The target is the mRNA interferase MazF3, from Actinomycetes.

Target sequence: MRPIHAAHLDKTRLVLILTREIVRPHLNRVTVAPISSTIRGLSTEVPVGTANGLDHDSVISCDNIVTMPVAALGRHLGYLLPAQEEDLSAAIRAAFDLD

Starting nanobody, numbered sequentially along the chain: EVQLQASGGGLVQAGGSLRLSCAASRSVSRIKSEGWYRQAPGKQRELVASIYLSGFALYPDSVKGRFAISRDNAENTVYLQMNSLKPEDTAVYYCNTLIANDEHFWGQGTQVTVSS

The predicted pose of the binder on its target:
């Protein structure tokens, strides 16, 4: 399952780890999608909430995928659940015009 | 062409409940999410509830815990159960289907009026 962490960027944010877990321990940088409590209703958004370890209903924003230093990752909060992988796949395809 | 038909609005006293329905004329392919929006006079349309392919639902804090969205795929129908209604919930409610390329299908609105 893909982990959700706090991330220390310009401010503390929540992020979903996109980098494959099998290679992630060997890397100094990690690709992530930020999580926002602002729900805009876009096809590039993925729903997450308390089942994922969050305090509020939020969205993963696949329009803002970024690669960041592993050292800037903070506390582990939870996971994207297996049933939500289809939502993530659809959002990534929408964000990169892959449909 | 898919048509969405919203129904179930009406006048209700504060603290009451309503159940809205949104029937699609046929099944829709490539659905990203289905949802309900509302618009009060002089305000912008706002999201009230959405449900995704995974069955995950999202609600803004203003309705979380009072409203529940559900889907019946056999009937091509989405429901919004609204409990503990407040005068601030008074609005025209619109159902919506979002598909993968940011295309929205909108139903006609159904008026919900909550009296004190």
């Amino acid at each position: 399952m893909r982990p959700i962490h706090a991330a220390h960027l310009d401010k503390t944010r929540l992020v979903l780890i996109l980098t494959r877990e099998i290679v992630r321990p060997h890397l100094n940088r990690v690709t992530v999608a930020p999580i926002s409590s602002t729900i805009r209703g876009l096809s590039t958004e993925v729903p997450v909430g308390t089942a994922n370890g969050l305090d509020h209903d939020s969205v993963i924003s696949c329009d803002n995928i970024v690669t960041m230093p592993v050292a800037a990752l903070g506390r582990h909060l939870g996971y994207l659940l297996p049933a939500q992988e289809e939502d993530l796949s659809a959002a990534i395809r929408a964000a990169f015009d892959l449909d | 062409e898919v048509q969405l038909q919203a129904s179930g609005g009406g006048l209700v006293q504060a603290g009451g409940s309503l159940r809205l329905s949104c029937a699609a004329s046929r099944s829709v392919s490539r659905i990203k999410s289905e949802g309900w929006y509302r618009q009060a006079p002089g305000k912008q349309r706002e999201l009230v509830a959405s449900i995704y392919l995974s069955g995950f639902a999202l609600y803004p804090d203003s309705v979380k815990g009072r409203f529940a969205i559900s889907r019946d795929n056999a009937e091509n129908t989405v429901y919004l159960q609204m409990n503990s209604l407040k005068p601030e919930d008074t609005a025209v409610y619109y159902c919506n289907t979002l598909i993968a390329n940011d295309e929205h299908f909108w139903g006609q609105g159904t008026q919900v009026t909550v009296s004190s």

All the structures and binding outcomes here come from computation, not measurement.

The first step introduces L53→A/D102→S into the binder, and is predicted to impair binding severely. In the starting design, CDR2 residue L53 rests against the target's helical E86, while D102 in CDR3 hydrogen-bonds to the side chain and backbone of target S43. The variant has no reliable placement, perhaps because both shorter side chains fall short of their partners. The starting design remains the template.

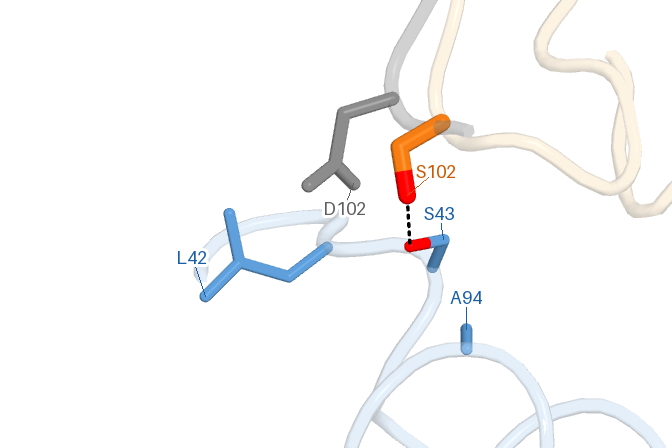
D102→S beside target L42, S43 and A94, with the old side chain gray, the new one orange and target residues blue. Here and below, any dashes link polar atoms that lie close in one sampled model; some don't hold up in repeat predictions, and the text doesn't count them.

Next comes L58→W/A100→H, expected to bind far more loosely than the template. Binder L58 lies against target I39, P47 and D57, whereas A100 only grazes the target's terminal D99. No convincing complex emerges. An indole may be too bulky for the leucine's place, though the histidine could also be responsible.

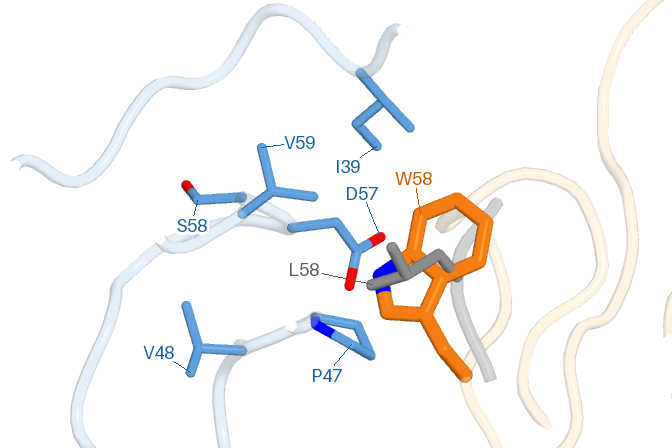
L58→W among target I39, P47 and D57.

With F56→G/A100→V, the binder is modelled to grip the target much worse. The ring of F56, in CDR2, covers target P47, L81 and Q84. Glycine removes that surface and makes the backbone more flexible, which seems a likelier cause than the change at the peripheral A100. The binding geometry becomes uncertain.

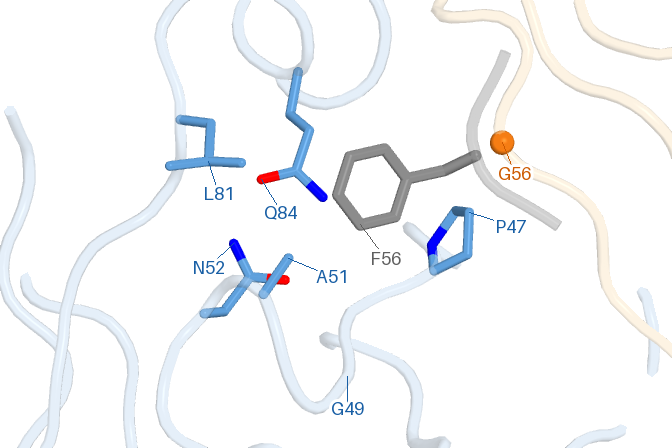
F56→G near target P47, L81 and Q84.

If L53→I/L98→V is introduced, binding is predicted to weaken. The binder's leucines pack against the target's E86 and its L42–S43 loop, respectively. Both replacements stay hydrophobic but branch closer to the backbone, so shape may matter here, although there is no dependable structure to check.

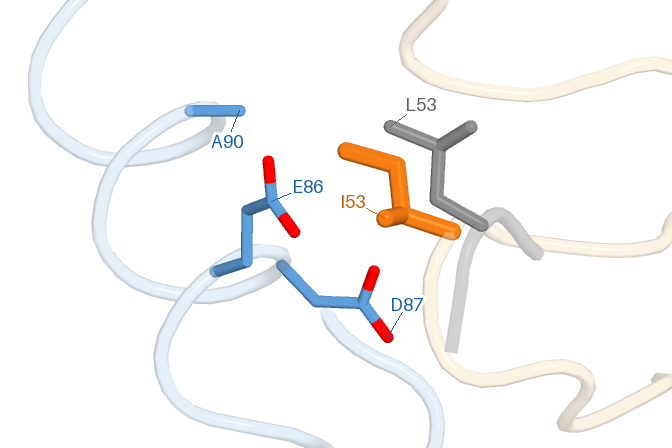
L53→I beside target E86, D87 and A90.

As a result of Y59→N/L98→Y, computed affinity drops sharply. Binder Y59 bonds to target D57 through its backbone, which asparagine could do in principle. Tyrosine at 98 may crowd the target's L42 and S43, but the complex is too uncertain to separate the effects.

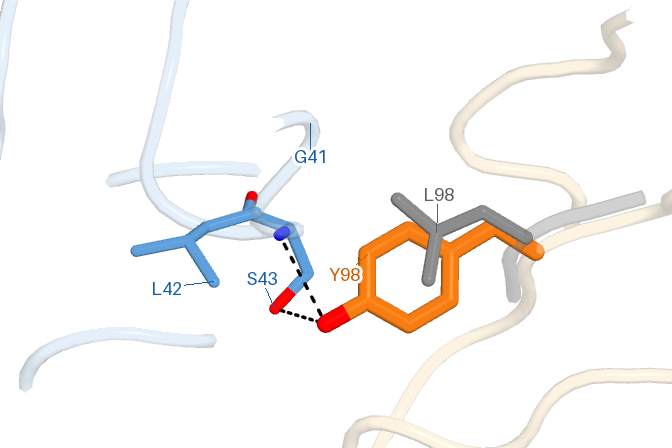
L98→Y next to target G41, L42 and S43.

For the I31→V/F56→Y variant, predicted affinity improves greatly. Position 31, in CDR1, makes no consistent contact before or after. Y56 keeps a ring against target P47, trades L81 and Q84 for V48, and adds hydrogen bonds to target D57 and the backbone of V48 and G49. A hydroxyl suits this polar rim and plausibly explains the gain, though it is not tested alone.

The surrounding contacts shift too. Binder R30 now meets target D99, and S54 settles against target A83 and Q84. Binder L47 leaves target I39, while Y59 loses its bond to D57 and K64 its packing there. Both mutations enter the template.

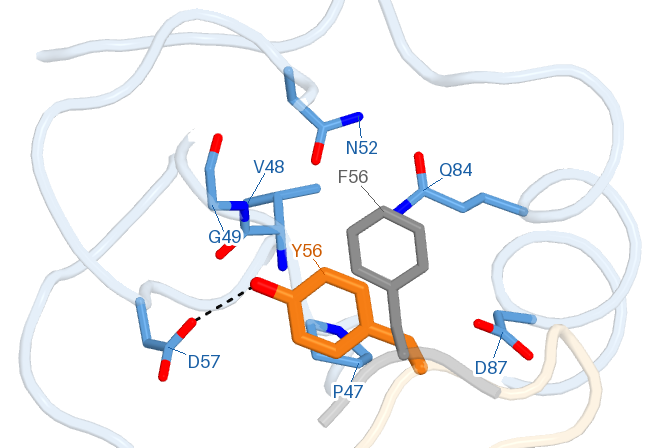
F56→Y with target P47, V48, G49 and D57.

Putting R30→G/L53→P into this new template is predicted to damage binding badly. Glycine gives up R30's contact with target D99. Binder L53 both packs on target E86 and hydrogen-bonds through its backbone to D87, and proline has no amide hydrogen to offer. That could explain why no clear binding mode is found.

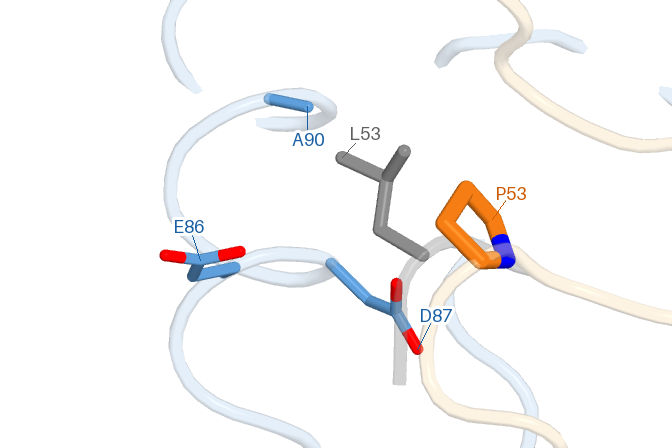
L53→P beside target E86, D87 and A90.

Y56→F/L98→Q is likewise expected to be much looser than the template. Phenylalanine lacks the hydroxyl with which Y56 can bond to target V48, G49 and D57, and glutamine puts a polar group where binder L98 leans on target S43. The placement is unreliable. The result fits a role for the hydroxyl without isolating it.

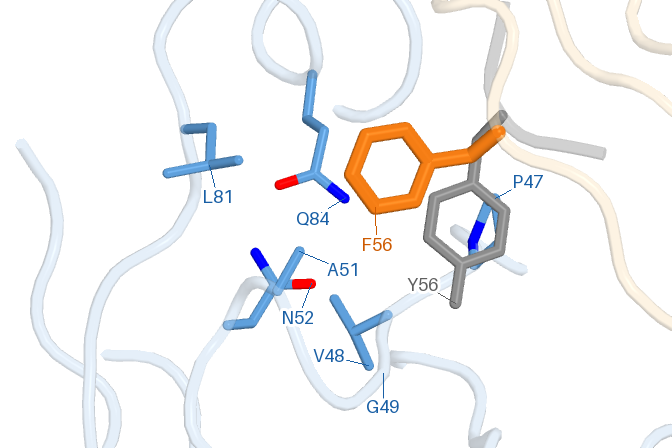
Y56→F near target P47, V48 and G49.

Carrying L53→R/Y56→P, the binder has a far poorer predicted grip, and no well-defined position on the target. Arginine might seem suited to the target's acidic E86 and D87, but any benefit is hidden. Proline at 56 removes both ring and hydroxyl, and may distort CDR2.

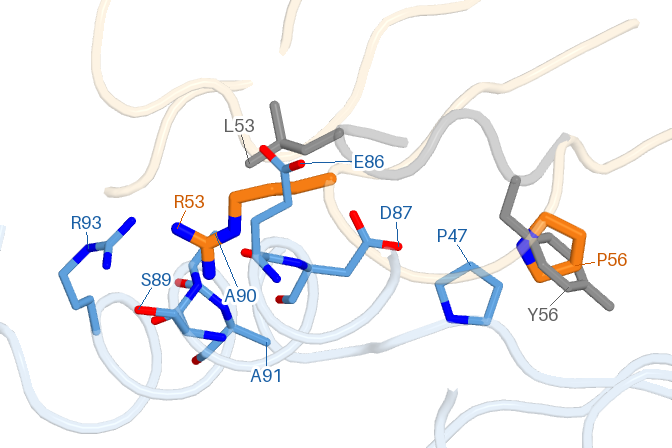
L53→R/Y56→P laid onto the template's pose, with target P47, E86, D87 and R93.

If Y52→L/L53→E is made, modelled binding weakens greatly. The binder loses the Y52 ring that lies against target P47, a favorable kind of aromatic–proline pairing, and gains a carboxylate near target E86 and D87. Lost packing and charge repulsion are both plausible, but no trustworthy complex is available to decide.

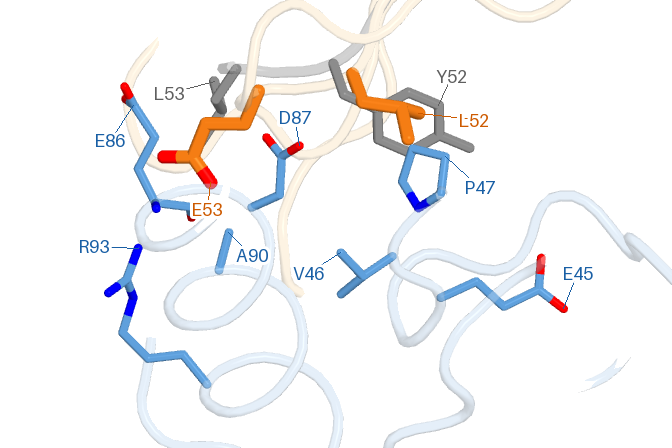
Y52→L/L53→E laid onto the template's pose, with target P47, E86 and D87.

With K32→I/S54→G, predicted affinity increases. In CDR1, K32 packs on target S43 and A90, bonds to the A90 backbone and forms a salt bridge with D99, but also sits near the target's positive R93. Isoleucine keeps the packing and sheds the polar interactions, so relief from repulsion may outweigh the lost bonds. G54 retains the backbone bond to target D87, giving up serine's side-chain bond and its packing on A83 and Q84.

In CDR3, A100 now reaches target A94 and the N101 backbone bonds to target S43, while binder R30 slips off D99. The pair is carried forward.

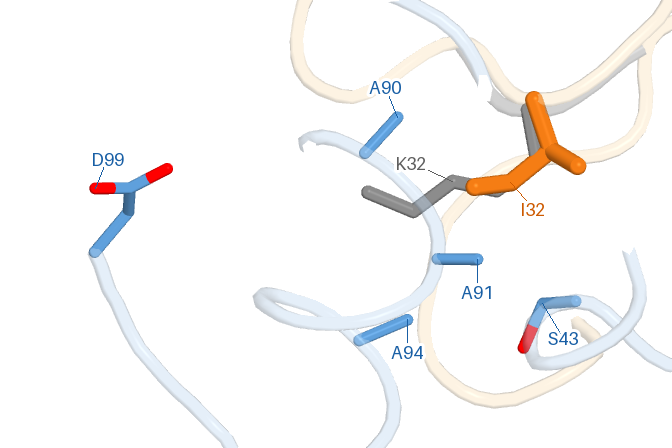
K32→I among target S43, A90, A94 and D99.

For L53→H/D102→W, computed affinity declines steeply from this template. Binder D102 packs on target L42 and holds S43 through backbone and side-chain hydrogen bonds. Tryptophan cannot mimic the carboxylate, and histidine changes the surface offered to target E86. Either might account for the poorly defined complex.

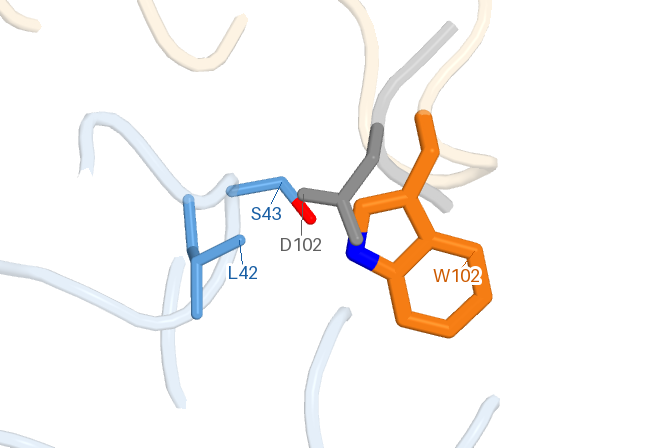
D102→W laid onto the template's pose, beside target L42 and S43.

Introducing G54→Y/Y56→V is predicted to impair binding heavily. Position 54 sits close enough to the target helix for its backbone to bond to D87, so tyrosine may not fit. Valine at 56 cannot reproduce tyrosine's bonds to target V48, G49 and D57. The variant finds no convincing arrangement.

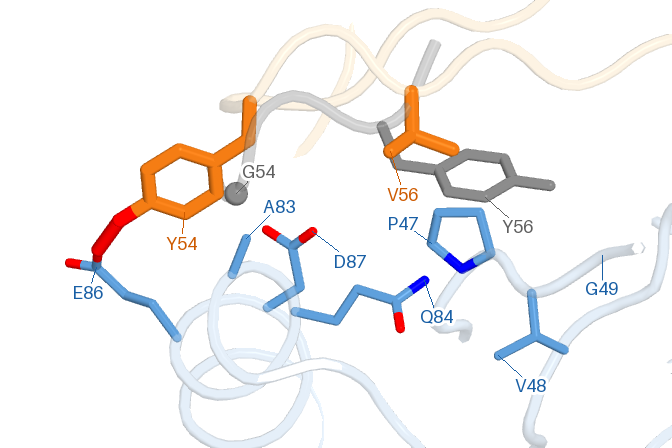
G54→Y/Y56→V with target P47, V48, Q84 and D87.

Then comes G54→S/E103→V, expected to bind more tightly than the template. The restored serine again packs on target A83 and Q84 and adds its side-chain bond to D87, suggesting that the earlier gain owed more to I32 than to glycine. Position 103 in CDR3 has no persistent contact in either form, though removing a negative charge might help against this acidic surface. Both mutations join the template.

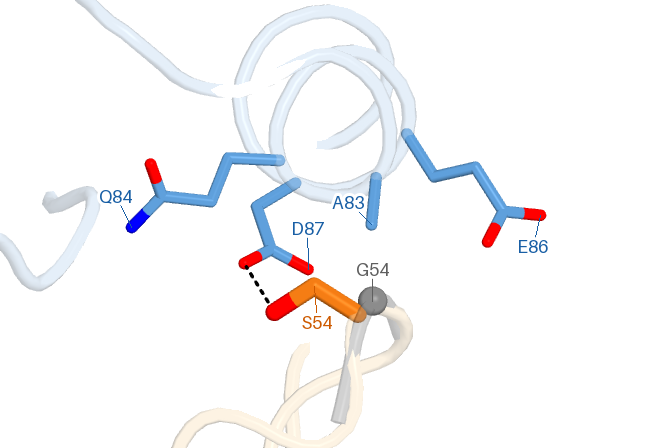
G54→S against target A83, Q84 and D87.

With L53→I/Y56→Q, the modelled grip is much worse. I53 preserves leucine's contacts with target E86 and D87. Q56 still touches target P47 and finds hydrogen bonds to its backbone and to Q84, but loses V48, G49 and D57. That points toward position 56, where new hydrogen bonds apparently do not replace tyrosine's particular reach.

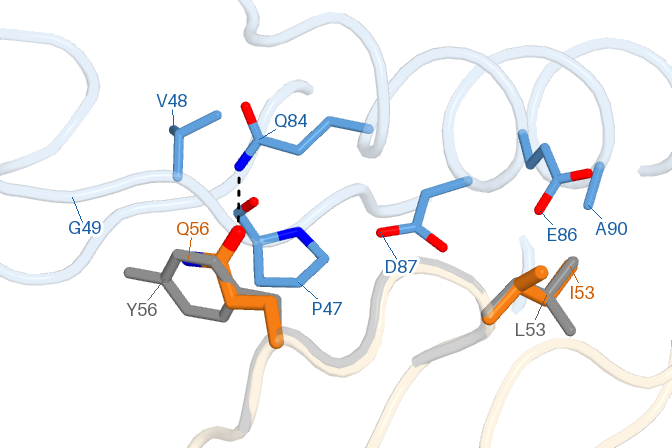
L53→I/Y56→Q with target P47, V48, G49, Q84 and E86.

If Y52→W/S54→R is introduced, binding is expected to weaken substantially. Both side chains grow, one against target P47 and the other where serine nestles beside A83, Q84 and D87. Crowding is a reasonable guess despite arginine's complementary charge, since the complex cannot be placed with confidence.

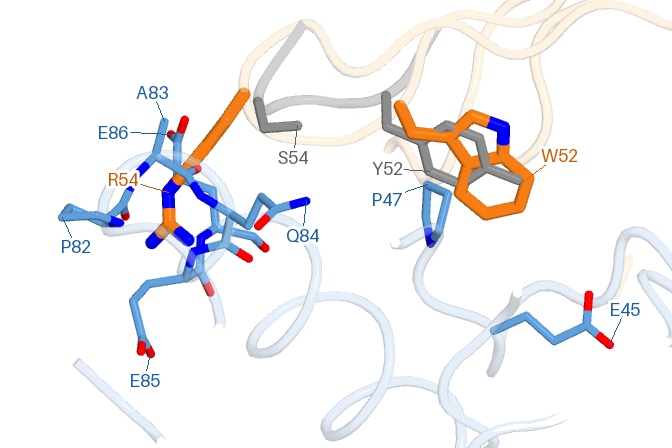
Y52→W/S54→R laid onto the template's pose, with target P47, A83 and Q84.

Following R30→Q/Y52→S, predicted affinity falls a long way. Position 30 only brushes the target's tail, before and after. S52 still touches target P47 and even gains a hydrogen bond to D87, but binder S54 loses its packing on A83 and Q84. The aromatic ring may support the seating of CDR2 in a way that serine cannot.

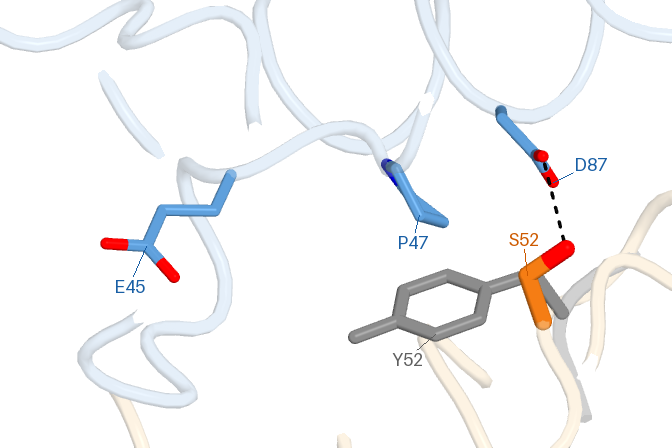
Y52→S near target E45, P47 and D87.

For the L53→I/L98→Y variant, computed affinity declines markedly, and no reliable structure results. Since I53 can keep its contacts with target E86 and D87, suspicion falls on the larger ring beside target S43. Still, each mutation has appeared only in losing pairs, so neither is cleared.

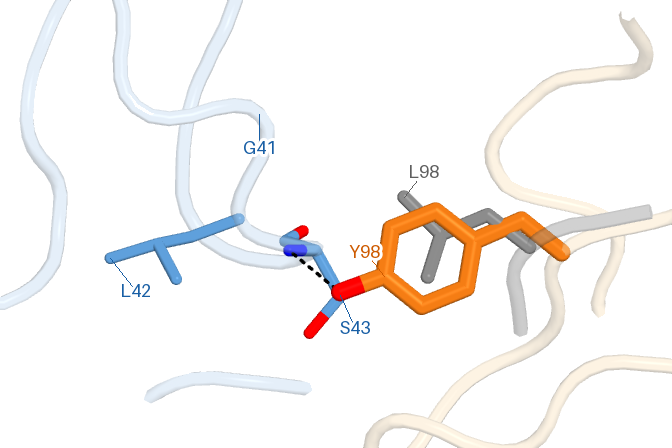
L98→Y beside target G41, L42 and S43.

When introduced into the template, V31→L/D102→M is predicted to impair binding. Either residue at 31 merely skims target A90. M102 packs on target L42 and S43 and keeps its backbone bond to S43, but loses the carboxylate's bonds. Binder I99 gains a backbone bond to S43, while binder L98 and N101 lose their hold on it. Hydrophobic packing seems a poor exchange for aspartate here, and the template stands.

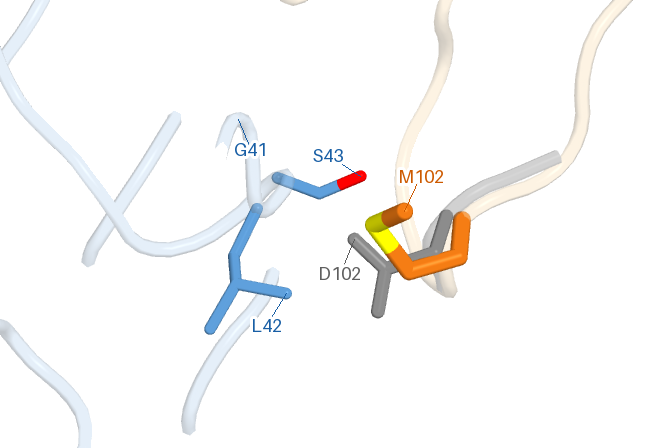
D102→M beside target G41, L42 and S43.

The best design is therefore the starting nanobody with I31→V/K32→I/F56→Y/E103→V. Its predicted binding is far better than at the start, and its interface is modelled with confidence.

Final sequence: EVQLQASGGGLVQAGGSLRLSCAASRSVSRVISEGWYRQAPGKQRELVASIYLSGYALYPDSVKGRFAISRDNAENTVYLQMNSLKPEDTAVYYCNTLIANDVHFWGQGTQVTVSS

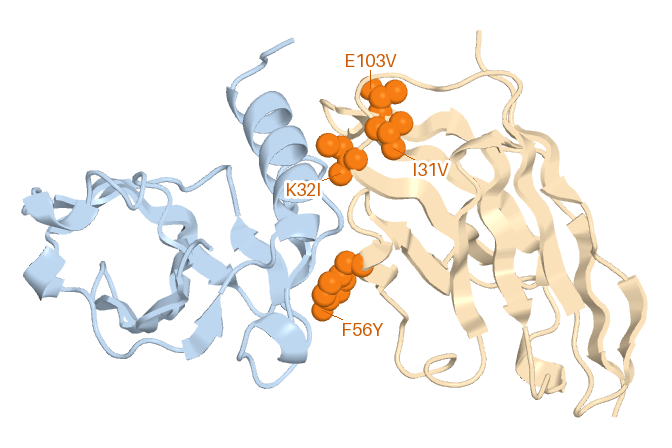
The whole final complex, with the target pale blue, the binder pale orange and the side chains that differ from the start as orange spheres.

The predictions favor a binder whose CDR2 spans the target's P47 strand and the helix bearing D87. Tyrosine at 56 has the strongest case, combining a ring on P47 with hydrogen bonds to V48, G49 and D57. It is supported by tyrosine at 52 and leucine at 58 on the same proline, leucine at 53 against E86, and a small residue at 54, preferably serine, bonding to D87. Framework K64 adds a salt bridge to target D57.

Around the target's L42–S43 loop, the models prefer leucine at binder position 98 and aspartate at 102, with the N101 backbone also bonding to S43 and a small A100 against target A94. Isoleucine fares better than lysine at 32, near target A90 and R93. The valines at 31 and 103 accompany gains but have no clear interface role.

Because the mutations come in pairs, these individual preferences remain inferences. On that footing, the predictions argue against proline in CDR2, bulky residues at 54, 58 or 98, a negative charge at 53, and giving up either interface tyrosine or the carboxylate of D102.